An arginine standing on an exposed strand, beside a helix lined with hydrophobic side chains, is the landmark of this site. The target is a transketolase C-terminal domain-containing protein from the Treponema endosymbiont of Eucomonympha sp., and the sequence may be just one domain of it. All structures and outcomes here are computed, and none comes from an experiment.

Target sequence: MYHESHPFSVGKSIEIKPCRDIAIFSMGSILPEVVSAALKLQERHINARVINVHTLKPIDKEAVIKAASETRILFSVEEHTVFGGLGGIIAEILAETGAGVKLKRIGLPDSFAAGYGSVQDVRRMNCLDSDSIFTVIYKSIEGEI

Starting design, a 63-residue minibinder: HHPTLAQVKRAVKRKRALARELGFELILSGELSERMYREIMAALAAFLRRQGRAEEVERILSQ

Predicted starting complex, target first:
Amino acid sequence: MYHESHPFSVGKSIEIKPCRDIAIFSMGSILPEVVSAALKLQERHINARVINVHTLKPIDKEAVIKAASETRILFSVEEHTVFGGLGGIIAEILAETGAGVKLKRIGLPDSFAAGYGSVQDVRRMNCLDSDSIFTVIYKSIEGEI
Amino acid sequence: HHPTLAQVKRAVKRKRALARELGFELILSGELSERMYREIMAALAAFLRRQGRAEEVERILSQ
């Protein structure tokens, strides 16, 4: 039950494997692709805190600050250009609070989305499918980007 | 259609239980659509099948 002894933060009760490696902020309908990518990361022993952002005004500033203090790298994933939107607001919070954590922004290029077709086809062409999201995050952790 | 408070509470509890089983922390700032919920459940089911936990897939999908 949401209001019982459990805290509002899902996954905090997973004490055997604390989720302190990375945090991934997701906004919009891309969330299932992000969850799928997090599962692939877990298979590689990388535990992720996945935070779904419903609104940018107001944004949950405390969730950003907490993630910055508790994880090594932050990621943002959105079906929007990384200039402005979710990634932009997170970058502003990190700059204003002086947090020294790295942020890697994943989203559409600063042009219109590439391709035409099903939602999944367009996501694949723009590297926003779960495999692409996993690859960008995994390479960022290994320092290959 | 708007979910009742009880439906919202059950959905949040299920998501928290699944995140715990999979070893990641899922934090939500709002409601998930039924479509997003079903897509997340499908991703979890596929993961469990790859892990050889097929019996758990049916239990989880029947929630």
């Amino acid at each position: 039950m949401y209001h019982e002894s459990h805290p509002f933060s899902v996954g905090k009760s997973i004490e055997i494997k604390p989720c302190r490696d990375i945090a991934i902020f997701s906004m919009g309908s891309i969330l299932p692709e992000v969850v799928s990518a997090a599962l692939k990361l877990q298979e590689r022993h990388i535990n992720a805190r996945v935070i779904n952002v419903h609104t940018l005004k107001p944004i949950d500033k405390e969730a950003v600050i907490k993630a910055a203090s508790e994880t090594r790298i932050l990621f943002s994933v959105e079906e929007h250009t990384v200039f402005g939107g979710l990634g932009g607001i997170i970058a502003e919070i990190l700059a204003e609070t002086g947090a020294g954590v790295k942020l890697k922004r994943i989203g559409l290029p600063d042009s219109f989305a590439a391709g035409y077709g099903s939602v999944q086809d367009v996501r694949r062409m723009n590297c926003l499918d779960s495999d692409s999201i996993f690859t960008v995050i995994y390479k960022s952790i290994e320092g290959e980007i | 259609h708007h979910p009742t408070l009880a439906q919202v509470k059950r959905a949040v509890k299920r998501k928290r239980a699944l995140a715990r089983e999979l070893g990641f922390e899922l934090i939500l700032s709002g409601e998930l659509s039924e479509r997003m919920y079903r897509e997340i459940m499908a991703a979890l089911a596929a993961f469990l099948r790859r892990q050889g936990r097929a019996e758990e897939v049916e239990r989880i999908l029947s929630q």

That arginine is the target's Arg49. The binder's strand, from Glu25 to Leu28, pairs with the target's strand from Ala48 to Asn52. Its second helix lies against the target's Leu31, Pro32, Val35, Leu39 and Glu43. Every mutation below is in the binder and is made on the best design so far.

## Candidate 1: V12I

Val12, in the binder's first helix, has no lasting contact with the target. Flag on V12I: predicted affinity is about unchanged. Isoleucine makes no steady contact either, and its extra carbon seems to be tolerated. The starting design stays.

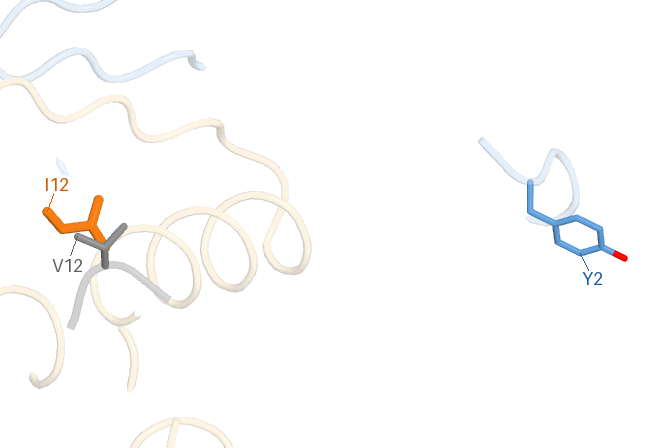
V12I near the target's Tyr2, with the old side chain in gray, the new one in orange and target residues in blue. Here and below, any dashes link polar atoms that lie close in one sampled model; the discussion ignores those that don't recur across predictions.

## Candidate 2: I27V+L32G

The binder's Ile27 rests against the target's Arg49 and Ile51 and forms backbone hydrogen bonds with Val50 and Asn52. Its Leu32, in a loop, grazes the target's Leu31 and Asn52. Compared with the best design so far, I27V+L32G is predicted to reduce affinity, and it is dropped.

The model cannot place this binder reliably, so its new contacts are unknown. Both mutations remove hydrophobic bulk and glycine may loosen the loop, but their effects cannot be separated.

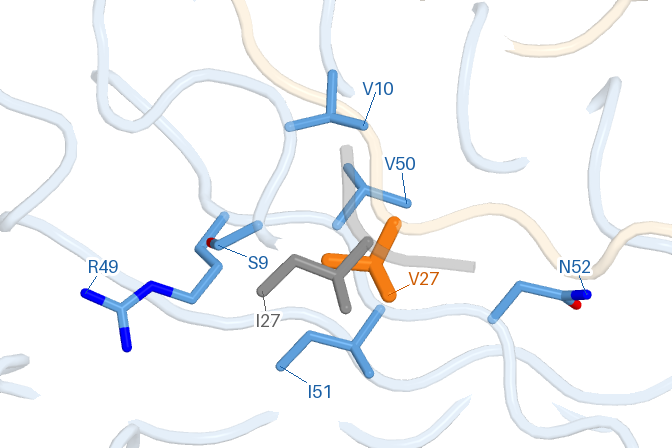
I27V laid onto the earlier design's pose, with the target's Arg49, Val50, Ile51 and Asn52.

## Candidate 3: E31K+Y37E

The binder's loop residue Glu31 only brushes the target's His54, and Tyr37, in the second helix, has no steady target contact. E31K+Y37E probably improves binding by a large margin, according to the prediction, and both mutations are carried forward.

Neither new side chain holds on to the target, and the binder's Ser29 loses a hydrogen bond to the target's Asn52 backbone. The contacts do not explain the gain, which may arise within the binder.

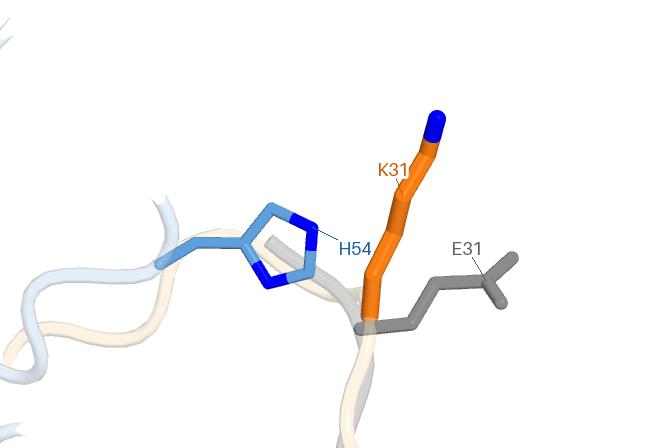
E31K beside the target's His54.

## Candidate 4: L22V+F24W

Leu22, in the binder's first helix, leans on the target's Leu39. Phe24, in the following loop, sits among the target's Val35, Ala38, Leu39 and Val50. L22V+F24W is expected to leave the binder holding the target less tightly, and is set aside.

Tryptophan reaches the same residues, while Val22 trades the Leu39 contact for a backbone hydrogen bond to the target's Gln42. The pose shifts, and the binder's Glu25 loses its hold on the target's Ala48 and Arg49. The larger ring may be displacing the strand, though the shorter valine could contribute.

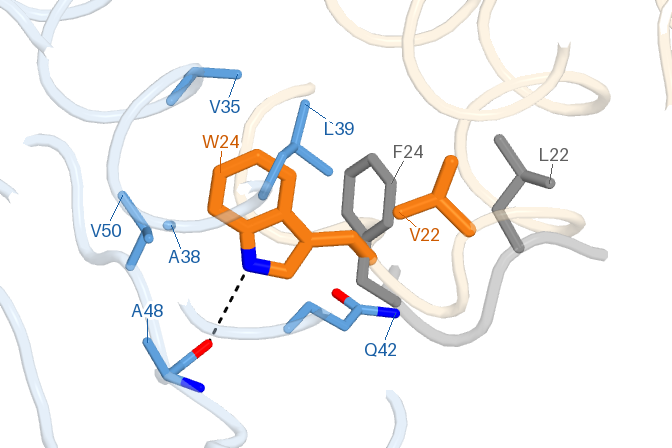
L22V+F24W, with the old binder laid onto the new pose, among the target's Val35, Ala38, Leu39, Gln42 and Val50.

## Candidate 5: L22N+F47Y

The binder's Leu22 and its second-helix Phe47 both cover the target's Leu39, and Phe47 also meets Glu43. The short version for L22N+F47Y: binding is predicted to be worse, so neither is kept.

Tyrosine retains the old ring's partners, but Asn22 only skims the target's Gln42. The binder's Phe24 loses the target's Ala38, while its Ser29 gains hydrogen bonds to the Asn52 and His54 backbone. More polar groups around Leu39 plausibly cost more than those bonds return.

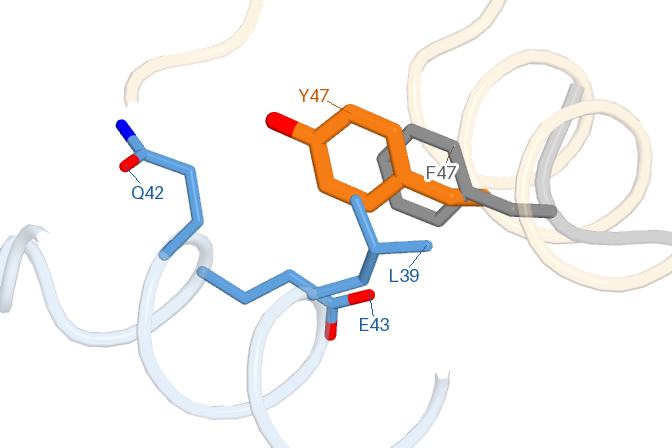
F47Y against the target's Leu39, Gln42 and Glu43.

## Candidate 6: E25L

The binder's Glu25 forms a salt bridge with the target's Arg49, touches Cys19, and makes backbone hydrogen bonds with Ala48 and Val50. Flag on E25L: a predicted loss of affinity. Glutamate stays.

Leucine keeps only the bond to Val50. The pose moves, and the binder's Phe24 comes away from the target's Leu39. Leucine cannot pair with arginine's positive charge, so this single mutation suggests that the salt bridge helps hold the strand in place.

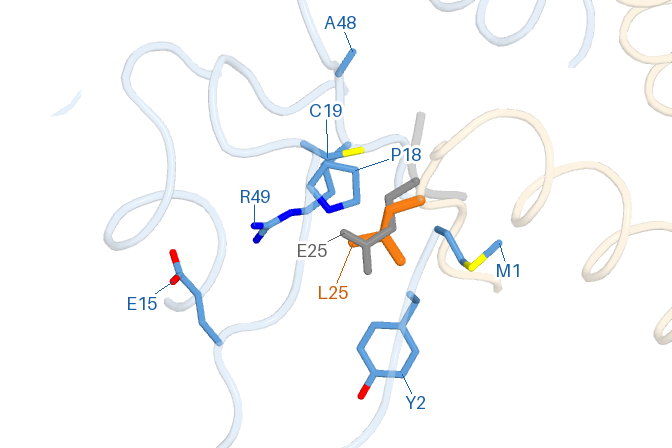
E25L with the target's Cys19, Ala48 and Arg49 among its neighbors.

## Candidate 7: L26F+E39D

The binder's strand residue Leu26 lies against the target's Val50, and its second-helix Glu39 against Pro32. Relative to the best design so far, L26F+E39D is predicted to weaken binding, and it is not adopted.

Phenylalanine adds a contact with the target's Leu31, and aspartate still reaches Pro32. The binder's Leu22 and Ser29 gain hydrogen bonds, but its Glu25 loses the one to the target's Ala48. The ring may disturb strand pairing, although aspartate, a poorer helix former, could share the blame.

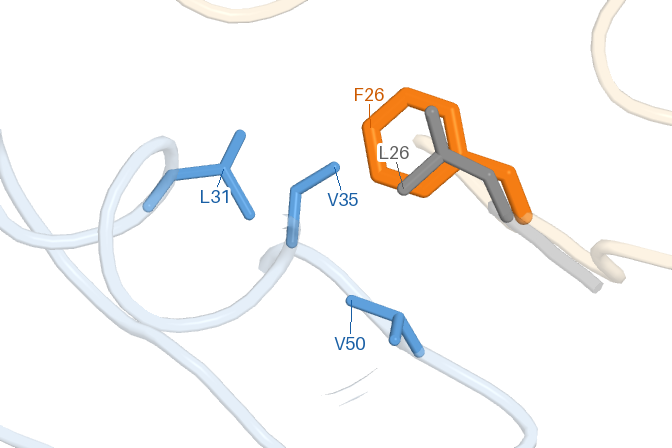
L26F beside the target's Leu31, Val35 and Val50.

## Candidate 8: F24V+M36F

The binder's Phe24 fills the patch formed by the target's Val35, Ala38, Leu39 and Val50. Its Met36, in the second helix, covers the target's Leu31 and Pro32. F24V+M36F is predicted to impair binding severely and is discarded.

No dependable pose emerges. Valine could leave the patch underfilled, and a rigid ring might fit poorly where flexible methionine sat.

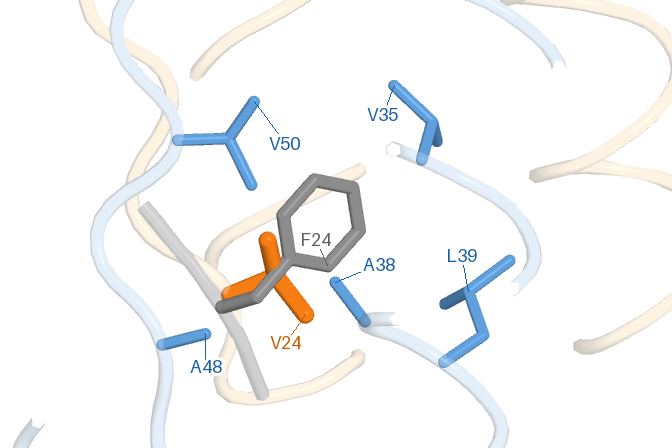
F24V with the target's Val35, Ala38, Leu39, Ala48 and Val50.

## Candidate 9: L26I

This mutation reshapes the binder's Leu26, which contacts the target's Val50, without changing its size. In the model, L26I leaves the binder attached less tightly, so leucine stays.

Isoleucine still meets Val50, and the binder's Leu22 and Ser29 gain hydrogen bonds. However, its Glu25 again loses the bond to the target's Ala48, and its Met36 loses the target's Leu31. Isoleucine usually suits strands, so the difficulty is probably local fit.

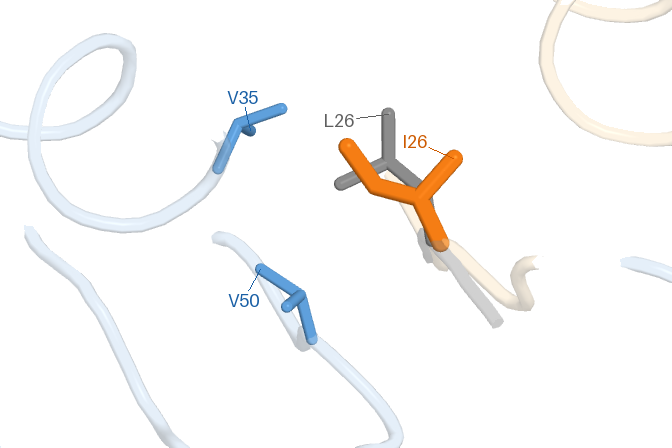
L26I next to the target's Val35 and Val50.

## Candidate 10: S29G

The binder's Ser29, in the loop after the strand, now makes only glancing contact with the target's Asn52 and His54. The short version for S29G: better binding is predicted. It joins the best design so far.

Glycine just skims Asn52, and nothing new forms. It may let the backbone turn out of the strand with less strain, but the contacts offer no explanation.

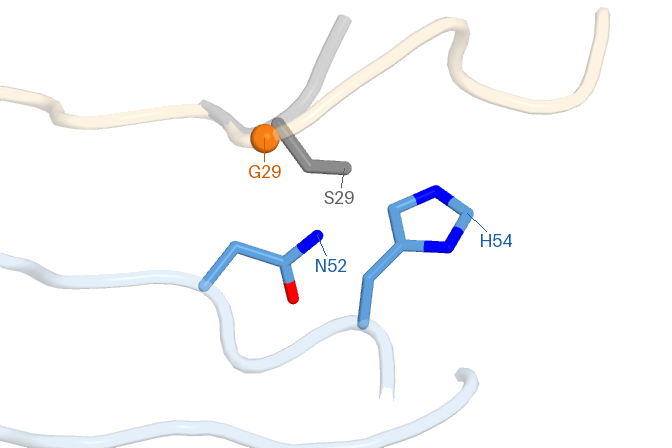
S29G near the target's Asn52 and His54.

## Candidate 11: Q7E+L48I

Gln7 and Leu48 lie in the binder's first and second helices, and neither has a steady target contact. Flag on Q7E+L48I: a large predicted drop in affinity. Both are rejected.

The replacements also stay off the target, so any cause is probably indirect. Isoleucine branches close to the backbone and could unsettle its helix, while glutamate changes the local charge.

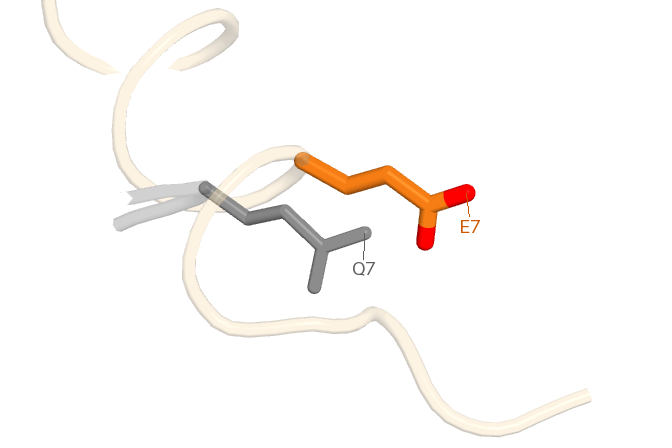
Q7E, with no target residue close enough to draw.

## Candidate 12: P3Y+M41F

Neither Pro3, near the binder's N-terminus, nor Met41, in its second helix, steadily touches the target. Against the best design so far, P3Y+M41F is predicted to reduce affinity sharply, and it goes no further.

Neither ring engages the target. The binder's Phe24 gains contact with the target's Ala48, and its Gly29 gains a backbone hydrogen bond with Asn52. These additions do not account for the loss, which may reflect disturbed packing within the binder.

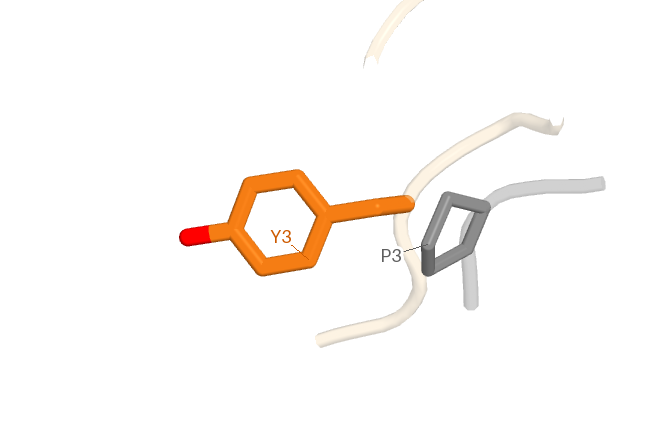
P3Y, with the old binder laid onto the new pose and no target residue near enough to show.

## Candidate 13: K31E+L48I

The binder's Lys31 grazes the target's His54, while its Leu48 has no lasting target contact. K31E+L48I probably impairs binding, going by the model, and is not kept.

Glutamate grazes His54 too, and isoleucine remains off the interface. The binder's Leu22 and Gly29 gain backbone hydrogen bonds, but its Glu25 loses the one to the target's Ala48. L48I has now appeared in two losing candidates, which makes it a suspect without isolating it.

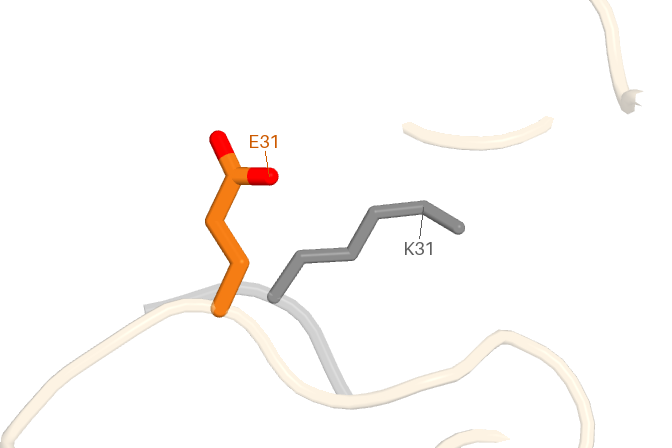
K31E, with no target residue within drawing range.

## Candidate 14: H2N+P3Y

His2 and Pro3 sit at the binder's N-terminus, without steady target contacts. H2N+P3Y is expected to leave the binder holding about as tightly, and the best design so far is unchanged.

Neither replacement engages the target. Since Tyr3 is tolerated here, M41F becomes the likelier cause of the loss in candidate 12.

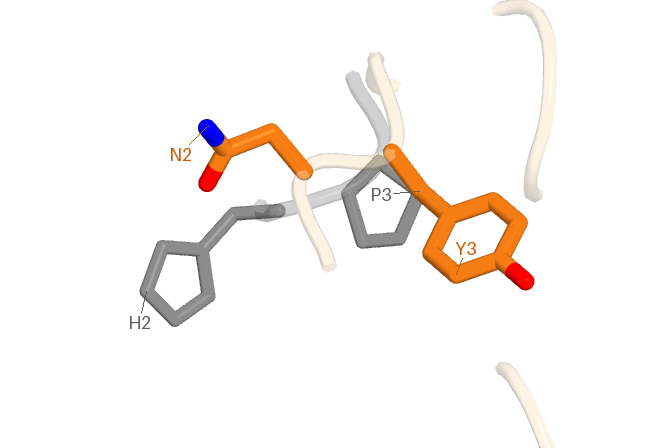
H2N+P3Y, with no target residue close enough to appear.

## Candidate 15: K15L+K31E

Lys15, in the binder's first helix, makes no steady target contact, and Lys31 brushes the target's His54. The short version for K15L+K31E: likely better binding in the model. Both are carried forward.

Leu15 stays off the target, and Glu31 still only brushes His54. The binder's Leu22 gains a backbone hydrogen bond to the target's Gln42, its Phe24 exchanges Val35 for Gln42, and its Leu26 picks up Val35. Leucine may steady the binder's core and adjust how these residues sit, though it is not tested alone. With Glu31 restored, Lys31 is evidently dispensable in this context.

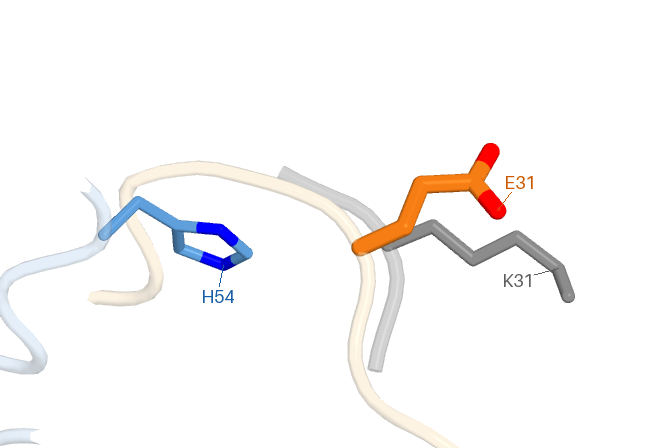
K31E alongside the target's His54.

## Candidate 16: F24M+F47L

The binder's Phe24 now contacts the target's Ala38, Leu39, Gln42, Ala48 and Val50, while its Phe47 spans Leu39, Gln42 and Glu43. Flag on F24M+F47L: a large loss of computed affinity. Both rings stay.

Met24 gains the target's Val35 but gives up Gln42 and Ala48, and Leu47 retains only Leu39. The binder's Leu26 also loses Val35. Hydrophobicity alone seems insufficient, and at least one of the broad rings is probably needed to cover this surface.

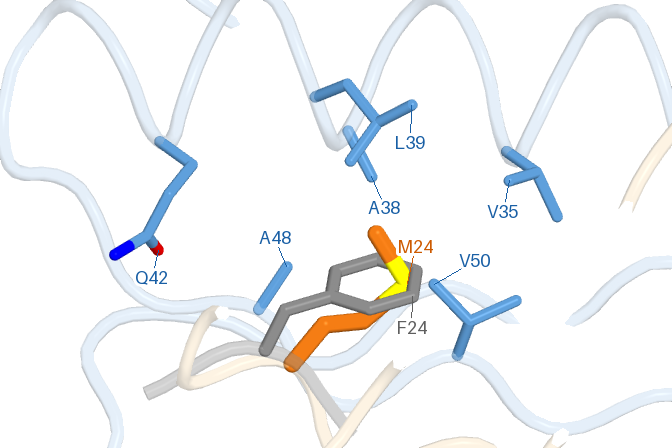
F24M among the target's Val35, Ala38, Leu39, Gln42, Ala48 and Val50.

## Candidate 17: R50K

The binder's Arg50, in the second helix, forms a salt bridge with the target's Glu43. Compared with the best design so far, R50K is predicted to preserve affinity, and arginine is retained.

Lysine makes the same salt bridge, suggesting that either long, positive side chain can serve.

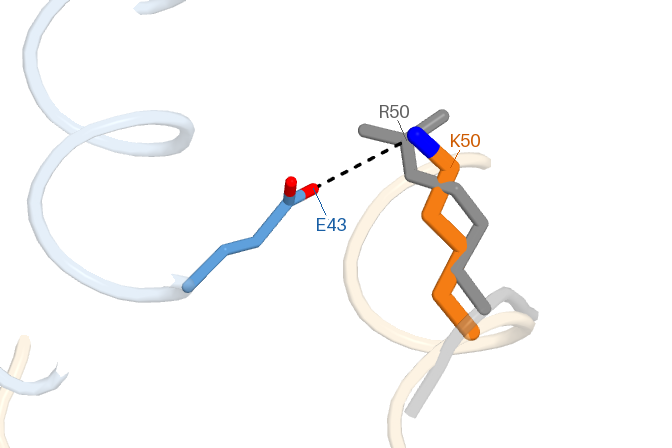
R50K opposite the target's Glu43.

## Candidate 18: L26W

The binder's Leu26 now nestles against the target's Val35 and Val50. L26W is predicted to make binding much worse and is dropped.

Tryptophan touches both valines, but the binder's Glu25 loses its backbone bond to the target's Ala48, as it does with phenylalanine or isoleucine at position 26. Leucine's shape seems to let the strands pair fully, whereas both bulkier and differently branched side chains interfere.

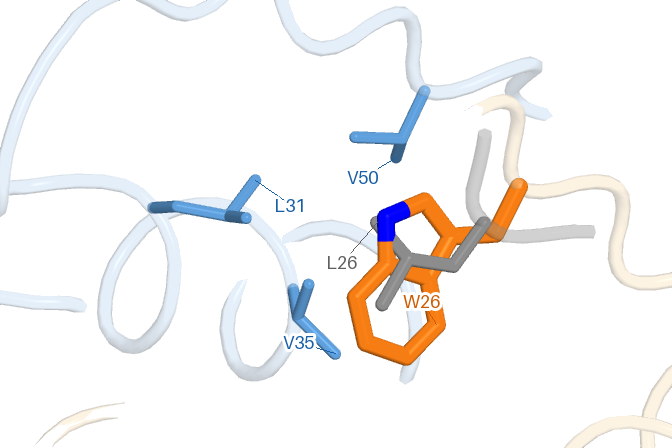
L26W against the target's Leu31, Val35 and Val50.

## The resulting design

Candidate 15 is the best overall. It differs from the start by K15L+S29G+Y37E, has a confidently modelled interface and is predicted to bind far better.

Final sequence: HHPTLAQVKRAVKRLRALARELGFELILGGELSERMEREIMAALAAFLRRQGRAEEVERILSQ

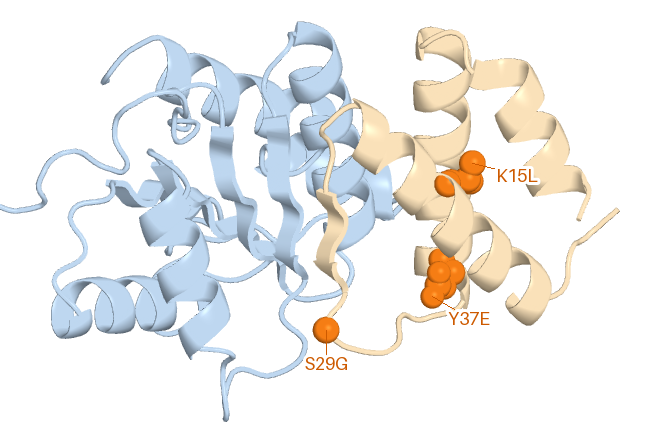
The whole final complex, with the target in pale blue, the binder in pale orange and side chains that differ from the start as orange spheres.

## What the target wants

The predictions favor a binder strand paired with the target's Ala48, Val50 and Asn52. On that strand, they favor glutamate at position 25 to meet the target's Arg49, leucine at 26 against Val35 and Val50, and retaining isoleucine at 27 over Arg49 and Ile51. Every candidate seen to lose the backbone bond to Ala48 fares worse, even when other hydrogen bonds appear.

Along the target's helix, the favored binder has phenylalanines at 24 and 47 around Leu39, with leucines at 22 and 44 nearby. Its Met36 and Ile40 cover the target's Leu31 and Pro32, and arginine or lysine at 50 meets Glu43. The evidence for positions 22, 24, 27, 36 and 47 comes from paired mutations, and positions 40 and 44 are untested.

The predicted gains come from outside these main contacts, with glycine at binder position 29 and, less certainly, leucine at 15 and glutamate at 37. The predictions argue against removing the charge at 25, putting an aromatic or isoleucine at 26, or shrinking both phenylalanines. They also counsel caution with M41F and L48I, which appear only in losing candidates despite making no steady contact with the target.